Interviewer: A phenylalanine on a helix marks this site on the target, a polymerase nucleotidyl transferase domain-containing protein from Dyadobacter.

The target sequence is: MSNRKVPEPVKALTEEFVAEVRALYGTRLHQVILFGSYARGEQHEESDVDYLVVLNDRELKTFAEISKMSPITSSLGLKYNLWISAIPFTVDKLLPGNALLSAAIHEEGIVL

The starting minibinder is: EYEIEIDESPNKYRFRLRSKGNIYELTIEFDDNGKKYHPRAKVVIIPDDDDDDDDDKKIKFLFENFKRTFEKLFELLLLDLKQ

Backbone model:
Amino acid sequence: MSNRKVPEPVKALTEEFVAEVRALYGTRLHQVILFGSYARGEQHEESDVDYLVVLNDRELKTFAEISKMSPITSSLGLKYNLWISAIPFTVDKLLPGNALLSAAIHEEGIVL
Amino acid sequence: EYEIEIDESPNKYRFRLRSKGNIYELTIEFDDNGKKYHPRAKVVIIPDDDDDDDDDKKIKFLFENFKRTFEKLFELLLLDLKQ
């Protein structure tokens, strides 16, 4: 995982997002990870703020979980005038050596 | 407040939201030619009446945010497929 810090422009947003998601999922929530351009420090004004929401479930209905988080992402997106993507994953999708996806997240991801 | 219905099929996901008697629909289609996902998202607003207003902006923001989220998801899925 990256040792980078959450960029200051999205620090408040990120704290609120994590709190809201933790309240929504409770014990299902394993971890929230910031990834993408904000995690790499390469963001521009139209960049999405990308969060990976890692759940303890063995299987997910991915689109149902995206829909379930939409009140959080849309409300905070309007508040901060930012596009927010919240992508649900299972823990096994992030196992080391699993895929190029897990390698990319492990390289750039900031654990929240 | 709103309710979202999800209609899933092999190549298409349809989300429908009802707010103040209006029905807002987001359809996400992807190409399954067997080689790549090519997500296409289209927002359709189906108003029941003509006295809507500020809610259109909030719902358009919601659906654009949905569209961007699904596009990011499909980018991640493409990384999985390239292993």
């Amino acid at each position: 995982m990256s040792n980078r810090k959450v960029p200051e422009p999205v620090k408040a947003l990120t704290e609120e997002f994590v709190a809201e998601v933790r309240a929504l999922y409770g014990t299902r929530l394993h971890q929230v990870i910031l990834f993408g351009s904000y995690a790499r420090g390469e963001q521009h004004e139209e960049s999405d703020v990308d969060y990976l929401v890692v759940l303890n479930d063995r299987e997910l209905k991915t689109f149902a979980e995206i829909s379930k988080m939409s009140p959080i992402t849309s409300s905070l997106g309007l508040k901060y005038n930012l596009w927010i993507s919240a992508i649900p994953f299972t823990v096994d999708k992030l196992l080391p050596g699993n895929a190029l996806l897990s390698a990319a997240i492990h390289e750039e991801g900031i654990v929240l | 407040e709103y309710e979202i219905e999800i209609d899933e099929s092999p190549n298409k996901y349809r989300f429908r939201l009802r707010s103040k008697g209006n029905i807002y629909e987001l359809t996400i289609e992807f190409d399954d030619n067997g080689k790549k996902y090519h997500p296409r998202a289209k927002v359709v607003i189906i108003p029941d009446d003509d006295d809507d207003d500020d809610d259109d902006k909030k719902i358009k923001f919601l659906f654009e945010n949905f569209k961007r989220t699904f596009e990011k998801l499909f980018e991640l899925l493409l990384l999985d497929l390239k292993q």

How do they meet?

Designer: The binder lays a helix across the target, from Leu78 and Trp83 to Phe89 and Leu101, and its helix and sheet both touch that phenylalanine, Phe63. All structures and binding effects here are computed, and would need experiments to confirm them.

Interviewer: The first step changes the binder by p.Asp55Glu, outside the interface, and p.Phe66Gln, removing a ring that rests on target Ile66, Ser67 and Ser70. Does binding go down?

Designer: No, predicted binding goes up, making this the running best. Gln66 only grazes those residues, and binder Tyr2 and Leu62 lose target Ser70, so the contacts don't explain the gain.

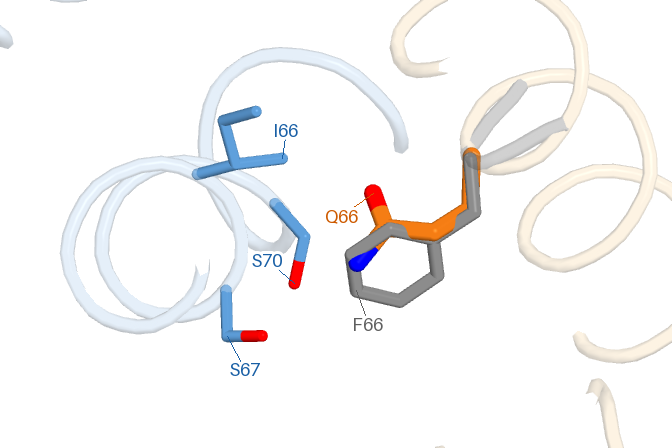
The p.Phe66Gln change, old side chain gray and new orange, with target Ile66, Ser67 and Ser70 in blue. Each close-up shows one of several predicted models, with close polar atoms joined by dashes; the text counts only contacts that most of the models share.

Interviewer: Next come p.Ala41Ile, p.Leu62Phe and p.Asp80Met. Ala41 has no contact, Leu62 touches target Ser74, and Asp80 touches target Leu101 and forms a salt bridge with Lys93. Is this an improvement?

Designer: Yes, a large predicted improvement, and the new running best. Phe62 spans target Ser70 and Ser74, while Met80 lies against Phe89, Lys93 and Leu101. Broader nonpolar packing probably outweighs the salt bridge, though no single change can take the credit.

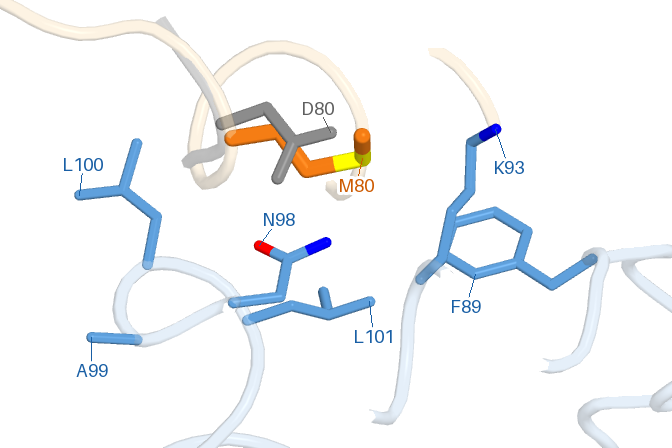
The p.Asp80Met change among target Phe89, Lys93 and Leu101.

Interviewer: How do p.Ile28Val and p.Lys57Arg affect the bound state? Of the two, only Ile28 touches the target, at Phe63.

Designer: It is predicted to be destabilised. Neither new residue makes steady contact; valine, one carbon smaller, probably falls short of the ring.

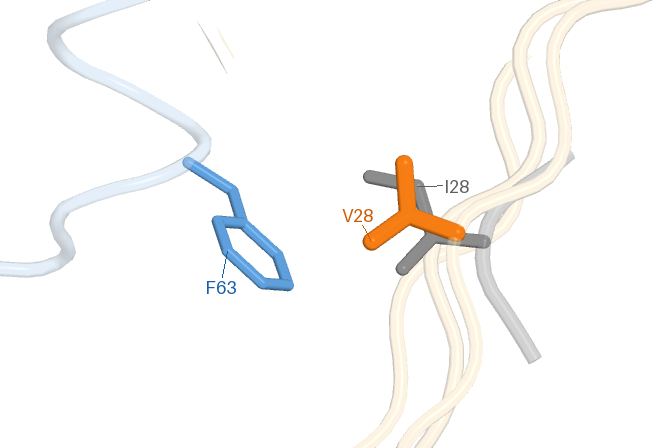
The p.Ile28Val change beside target Phe63.

Interviewer: Could p.Ser19Arg, p.Phe62Glu and p.Met80Glu tighten the hold? Ser19 is off the interface, Phe62 covers the two target serines, and Met80 meets target Phe89, Lys93 and Leu101.

Designer: No, the modelled hold is far looser. Glu62 hydrogen-bonds to target Ser70 and Glu80 pairs with Lys93, but these bonds probably cannot repay the lost packing and the cost of stripping water from charges.

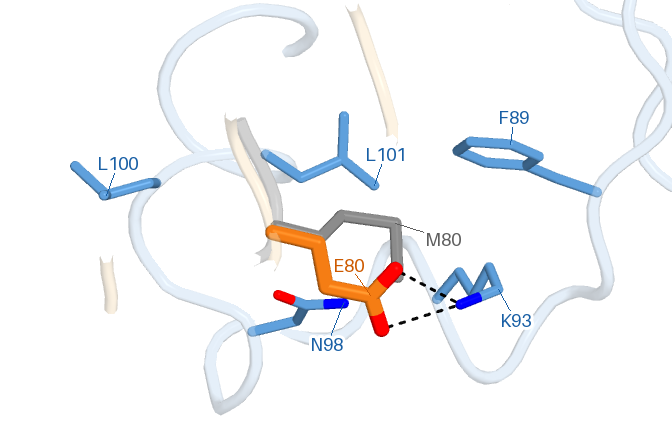
The p.Met80Glu change near target Phe89, Lys93 and Leu101.

Interviewer: Take p.Glu64Phe, p.Phe70Leu, p.Lys72Gln and p.Phe74Tyr. Glu64 touches target Trp83, both phenylalanines touch target Phe63, and Lys72 pairs with target Asp50. Does binding fall?

Designer: Yes, predicted binding falls sharply, and no reliable bound arrangement emerges. Losing the salt bridge may contribute, but there are no trustworthy contacts to check.

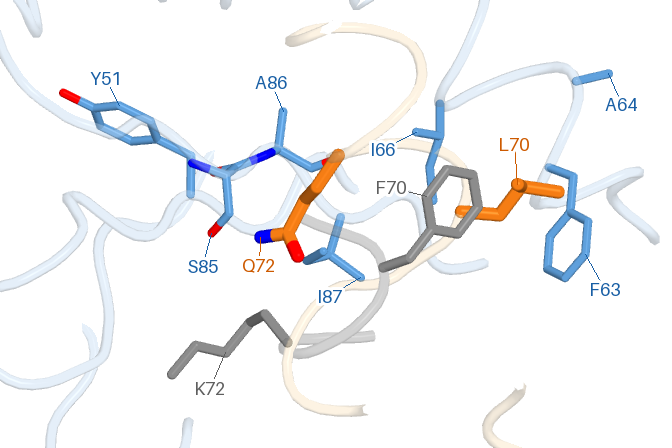
The p.Lys72Gln and p.Phe70Leu changes laid onto the earlier pose, near target Phe63, Ile66 and Ile87.

Interviewer: Do p.Tyr13Met and p.Phe62Asn improve on the running best? Tyr13 leans on target Phe63, and Phe62 on target Ser70 and Ser74.

Designer: No, they are a large predicted setback. Met13 keeps its contact and binder Phe15 joins it, but binder Ile28 loses target Phe63, and Asn62 reaches only Ser74. Thinner coverage of the serines may be partly responsible.

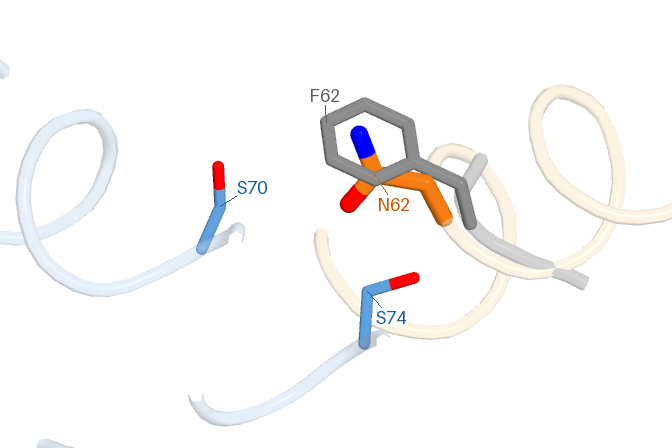
The p.Phe62Asn change beside target Ser70 and Ser74.

Interviewer: What about p.Phe62Leu, p.Phe70Leu and p.Leu76Val? On the target, Phe62 covers the serines, Phe70 meets Phe63 and Ile66, and Leu76 meets Phe35, Ile87 and Phe89.

Designer: The computed bound state is strongly destabilised. The smaller side chains lose target Ser70, Ile66 and Ile87 respectively, although Val76 picks up Leu101. Being hydrophobic is apparently not enough without the reach.

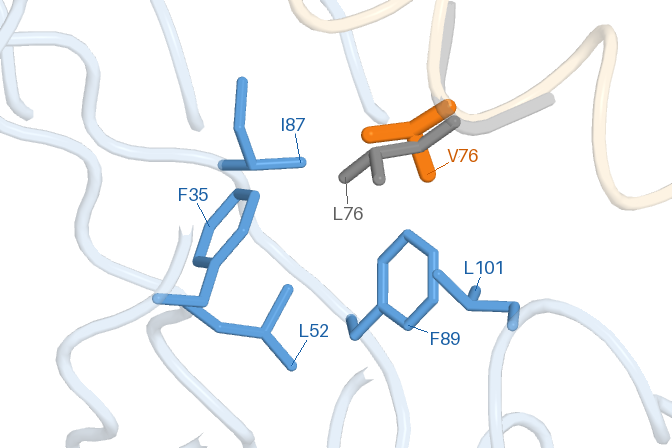
The p.Leu76Val change among target Phe35, Ile87, Phe89 and Leu101.

Interviewer: Could p.Tyr13Leu, p.Glu64Lys, p.Phe74Tyr and p.Leu81Arg give a tighter hold? Tyr13 and Phe74 touch target Phe63, Glu64 touches target Trp83, and Leu81 has no partner.

Designer: No, a looser hold is predicted. Leu13 and Lys64 keep their partners, but binder Tyr74 and Ile28 are off target Phe63, and Met80 loses target Leu101. New contacts from binder Phe30 and Arg68 apparently don't compensate.

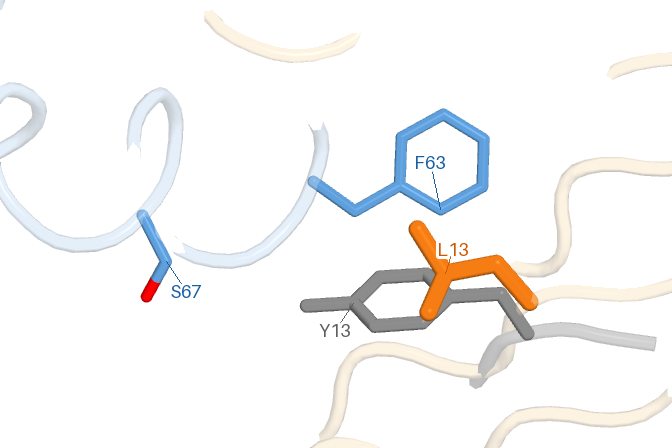
The p.Tyr13Leu change near target Phe63 and Ser67.

Interviewer: With p.Tyr37Glu, in a loop off the interface, and p.Glu64Ile, where glutamate rests on target Trp83, does binding drop?

Designer: Yes, steeply in the prediction, which cannot place the binder with confidence. That leaves no contacts to explain why.

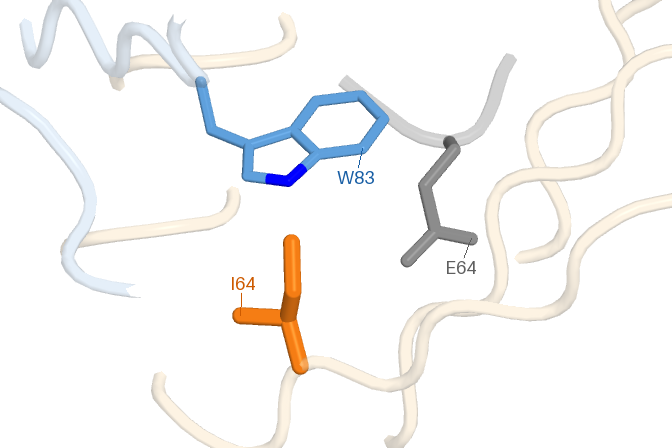
The p.Glu64Ile change laid onto the earlier pose, beside target Trp83.

Interviewer: Now p.Ile28Val, again beside target Phe63, comes with p.His38Thr, at a loop position without contacts. Is that better?

Designer: No, it is a predicted step backward. Val28 only brushes the ring, though binder Phe30 gains contact there. Two setbacks sharing this change suggest that isoleucine's extra carbon matters.

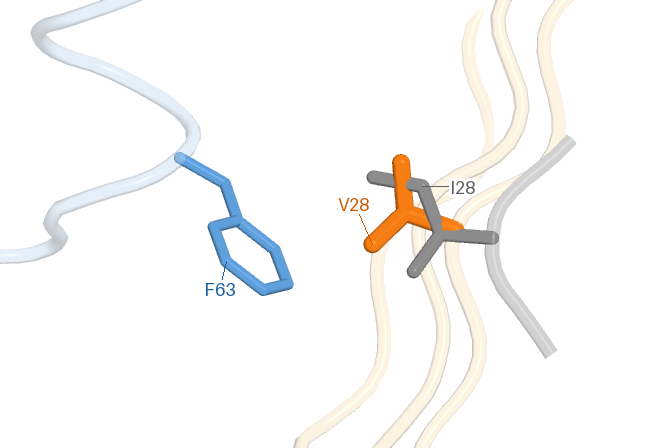
The p.Ile28Val change next to target Phe63.

Interviewer: Consider p.Lys58Tyr, p.Asn65Ser, p.Leu73Tyr and p.Leu76Phe. Lys58 touches target Leu78, Asn65 hydrogen-bonds to target Thr73 and the Ile84 backbone, and both leucines meet target Ile87. What happens to the bound state?

Designer: It is greatly destabilised in the model. The new rings keep the old contacts, but Ser65 loses both hydrogen bonds, and binder Lys72 packs less against target Asp50. Lost bonds and crowding could both contribute.

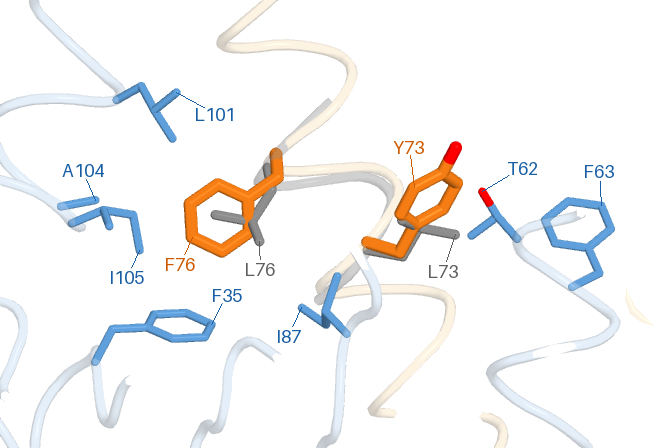
The p.Leu76Phe and p.Leu73Tyr changes among target Phe35, Thr62, Phe63, Ile87 and Leu101.

Interviewer: Might p.Phe62Leu, p.Phe74Lys, p.Met80Val and p.Leu81Gln tighten the hold? Leu81 makes no contact; the others meet the target's serines, Phe63 and Phe89 patch respectively.

Designer: No, the expected hold is much looser. Leu62 loses target Ser70, Lys74 leaves Phe63, and Val80 keeps only Leu101. Packing thins at three places, probably outweighing small gains elsewhere.

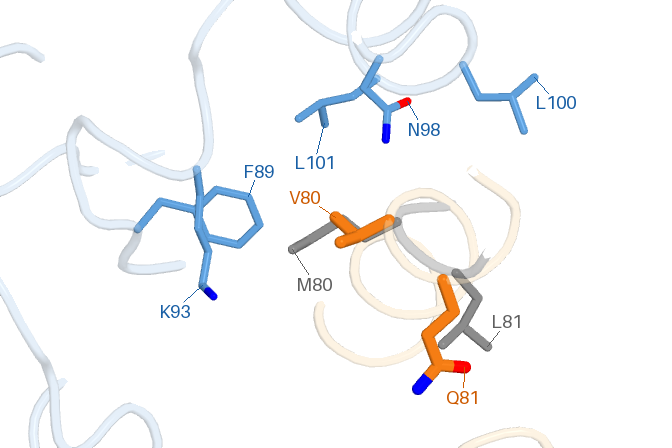
The p.Met80Val and p.Leu81Gln changes near target Phe89, Lys93 and Leu101.

Interviewer: The changes p.Lys12Ser, p.Ser19Arg, p.Val44Lys and p.Asp56Glu all replace residues with no lasting target contact. Does binding go down?

Designer: No, predicted binding rises, and this becomes the running best. The new residues don't touch the target either. An effect on the fold or charge distribution is possible, but the contacts offer no explanation.

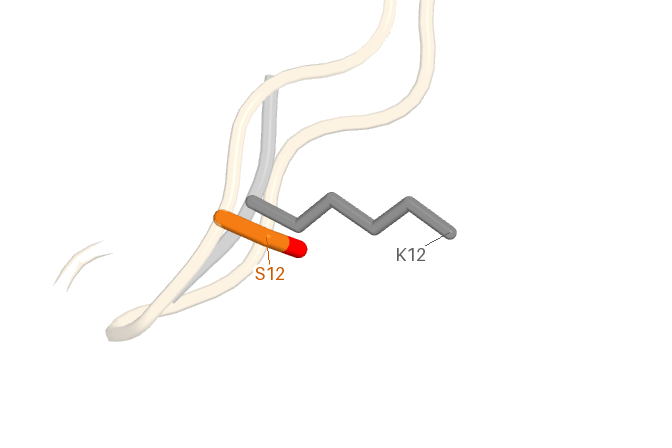
The p.Lys12Ser change, with no target residue close enough to draw.

Interviewer: Is p.Pro47Met with p.Asn65Leu an improvement? Pro47 lies in a loop off the interface, while Asn65 bonds to target Thr73 and Ile84.

Designer: No, the prediction is worse. Leu65 nestles against target Thr73, Ser74, Trp83 and Ile84, but its side chain cannot hydrogen-bond. It probably covers polar groups without satisfying them.

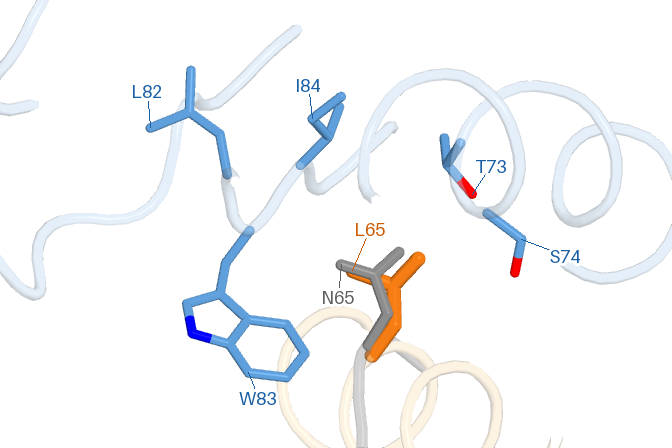
The p.Asn65Leu change among target Thr73, Ser74, Trp83 and Ile84.

Interviewer: How would you characterise p.Lys58Glu, p.Gln66Ser and p.Gln83Tyr? Lys58 rests on target Leu78, Gln66 skims the target around Ser70, and Gln83 skims its Asn98 and Ala99.

Designer: The modelled bound state is severely destabilised. The binder's placement becomes uncertain, so the cause stays open.

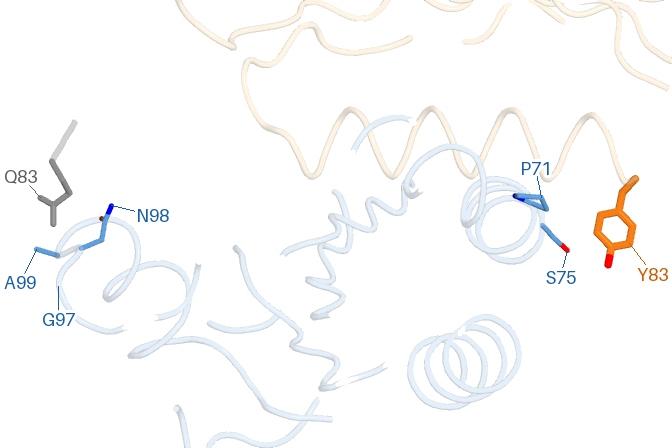
The p.Gln83Tyr change laid onto the earlier pose, near target Gly97, Asn98 and Ala99.

Interviewer: Could p.Glu1Asn and p.Tyr37Glu, both at loop positions without target contacts, strengthen the hold?

Designer: No, the predicted hold stays similar, and the running best stands. Neither makes contact, though binder Phe30 gains target Phe63. Since p.Tyr37Glu is tolerated here, p.Glu64Ile looks the likelier cause of their earlier joint loss.

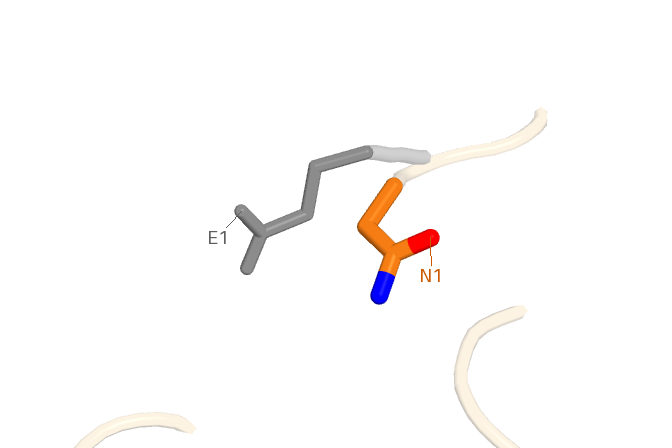
The p.Glu1Asn change, with no target residue near enough to show.

Interviewer: Next are p.Phe30Tyr, p.Phe61Leu and p.Leu79Phe. Phe30 grazes target Phe63, Phe61 sits against target Gly77, Leu78 and Trp83, and Leu79 meets target Leu100. Does binding decline?

Designer: Yes, computed binding declines greatly, with no dependable pose. Removing the ring beside target Trp83 is one plausible cause, but it isn't isolated.

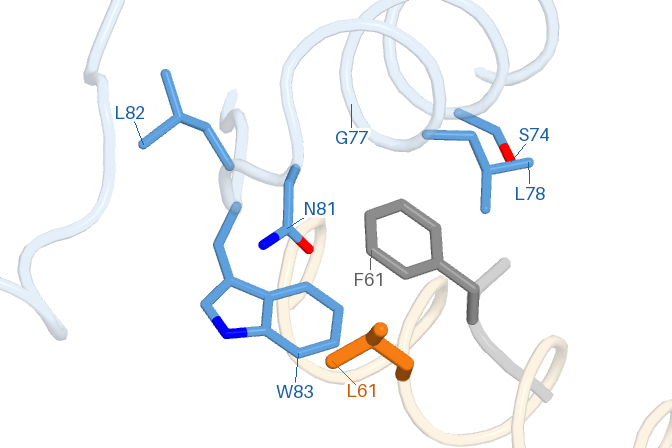
The p.Phe61Leu change laid onto the earlier pose, near target Gly77, Leu78 and Trp83.

Interviewer: Do p.Asp32Ile, p.Pro39Leu and p.Leu79Ala beat the running best? Only Leu79 touches the target, at Leu100.

Designer: No, they are predicted to be far worse. Ala79 hardly reaches Leu100, and binder Leu39 and Phe30 replace Tyr13 and Ile28 on target Phe63. Either the shortened side chain or the rearranged cluster could be costly.

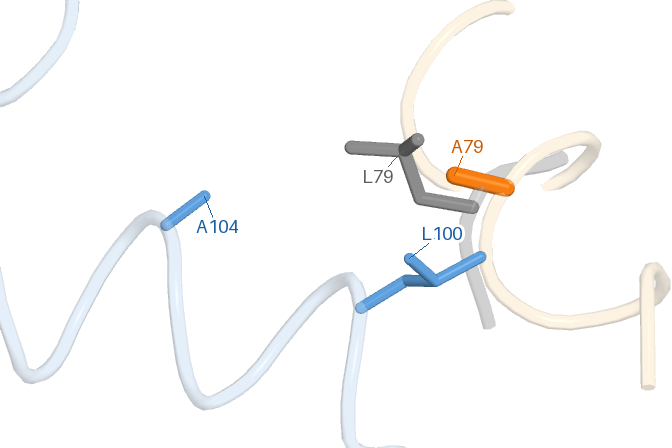
The p.Leu79Ala change beside target Leu100 and Ala104.

Interviewer: What is the impact of p.Phe62Gln, p.Gln66Tyr, p.Phe74Arg and p.Lys82Arg? Phe62 covers the target serines, with Gln66 loosely alongside; Phe74 meets target Phe63, and Lys82 target Leu100.

Designer: The predicted bound state is heavily destabilised. Gln62 and Tyr66 hydrogen-bond to target Ser70 and Ser67 respectively, and Arg82 keeps its partner, but Arg74 loses Phe63. Again, new polar bonds seem a poor trade for aromatic packing.

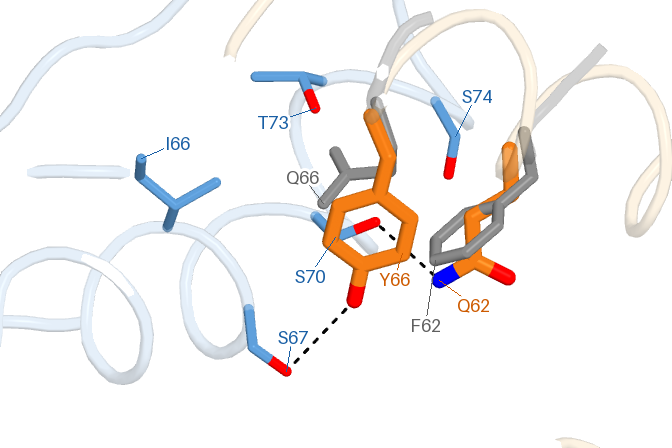
The p.Gln66Tyr and p.Phe62Gln changes near target Ile66, Ser67, Ser70 and Ser74.

Interviewer: Which design comes out best overall?

Designer: The one carrying p.Asp55Glu and p.Phe66Gln, then p.Ala41Ile, p.Leu62Phe and p.Asp80Met, then p.Lys12Ser, p.Ser19Arg, p.Val44Lys and p.Asp56Glu. Its interface is confidently modelled, and its predicted binding is far better than at the start.

Its sequence is: EYEIEIDESPNSYRFRLRRKGNIYELTIEFDDNGKKYHPRIKVKIIPDDDDDDDEEKKIKFFFENQKRTFEKLFELLLLMLKQ

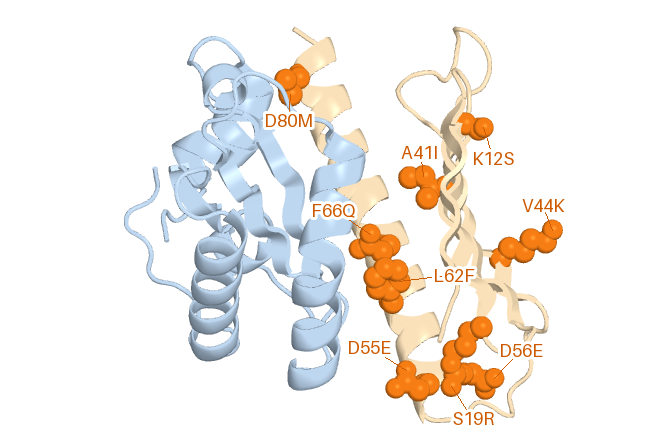
The whole final complex, target pale blue and binder pale orange, with side chains that differ from the start as orange spheres.

Interviewer: So what does this target want from a binder?

Designer: The predictions favour a hydrophobic collar around target Phe63, built from binder Tyr13, Ile28, Phe70, Leu73 and Phe74. Along the binder's helix, they favour aromatic rings at 61, beside target Trp83, and at 62, over target Ser70 and Ser74. Further on, they favour the nonpolar reach of binder Leu76, Leu79 and Met80 across the target's Phe35, Phe89, Leu100 and Leu101.

Polar groups suit specific places: binder Asn65 bonds to target Thr73 and the Ile84 backbone, while binder Arg68 and Lys72 pair with target Asp48 and Asp50. Binder position 64 also seems best left polar.

Because the changes come in groups, these preferences are inferences. Still, the predictions argue against shrinking the hydrophobic side chains, trading those at 62, 74 or 80 for polar ones, or giving up Asn65's hydrogen bonds for more packing.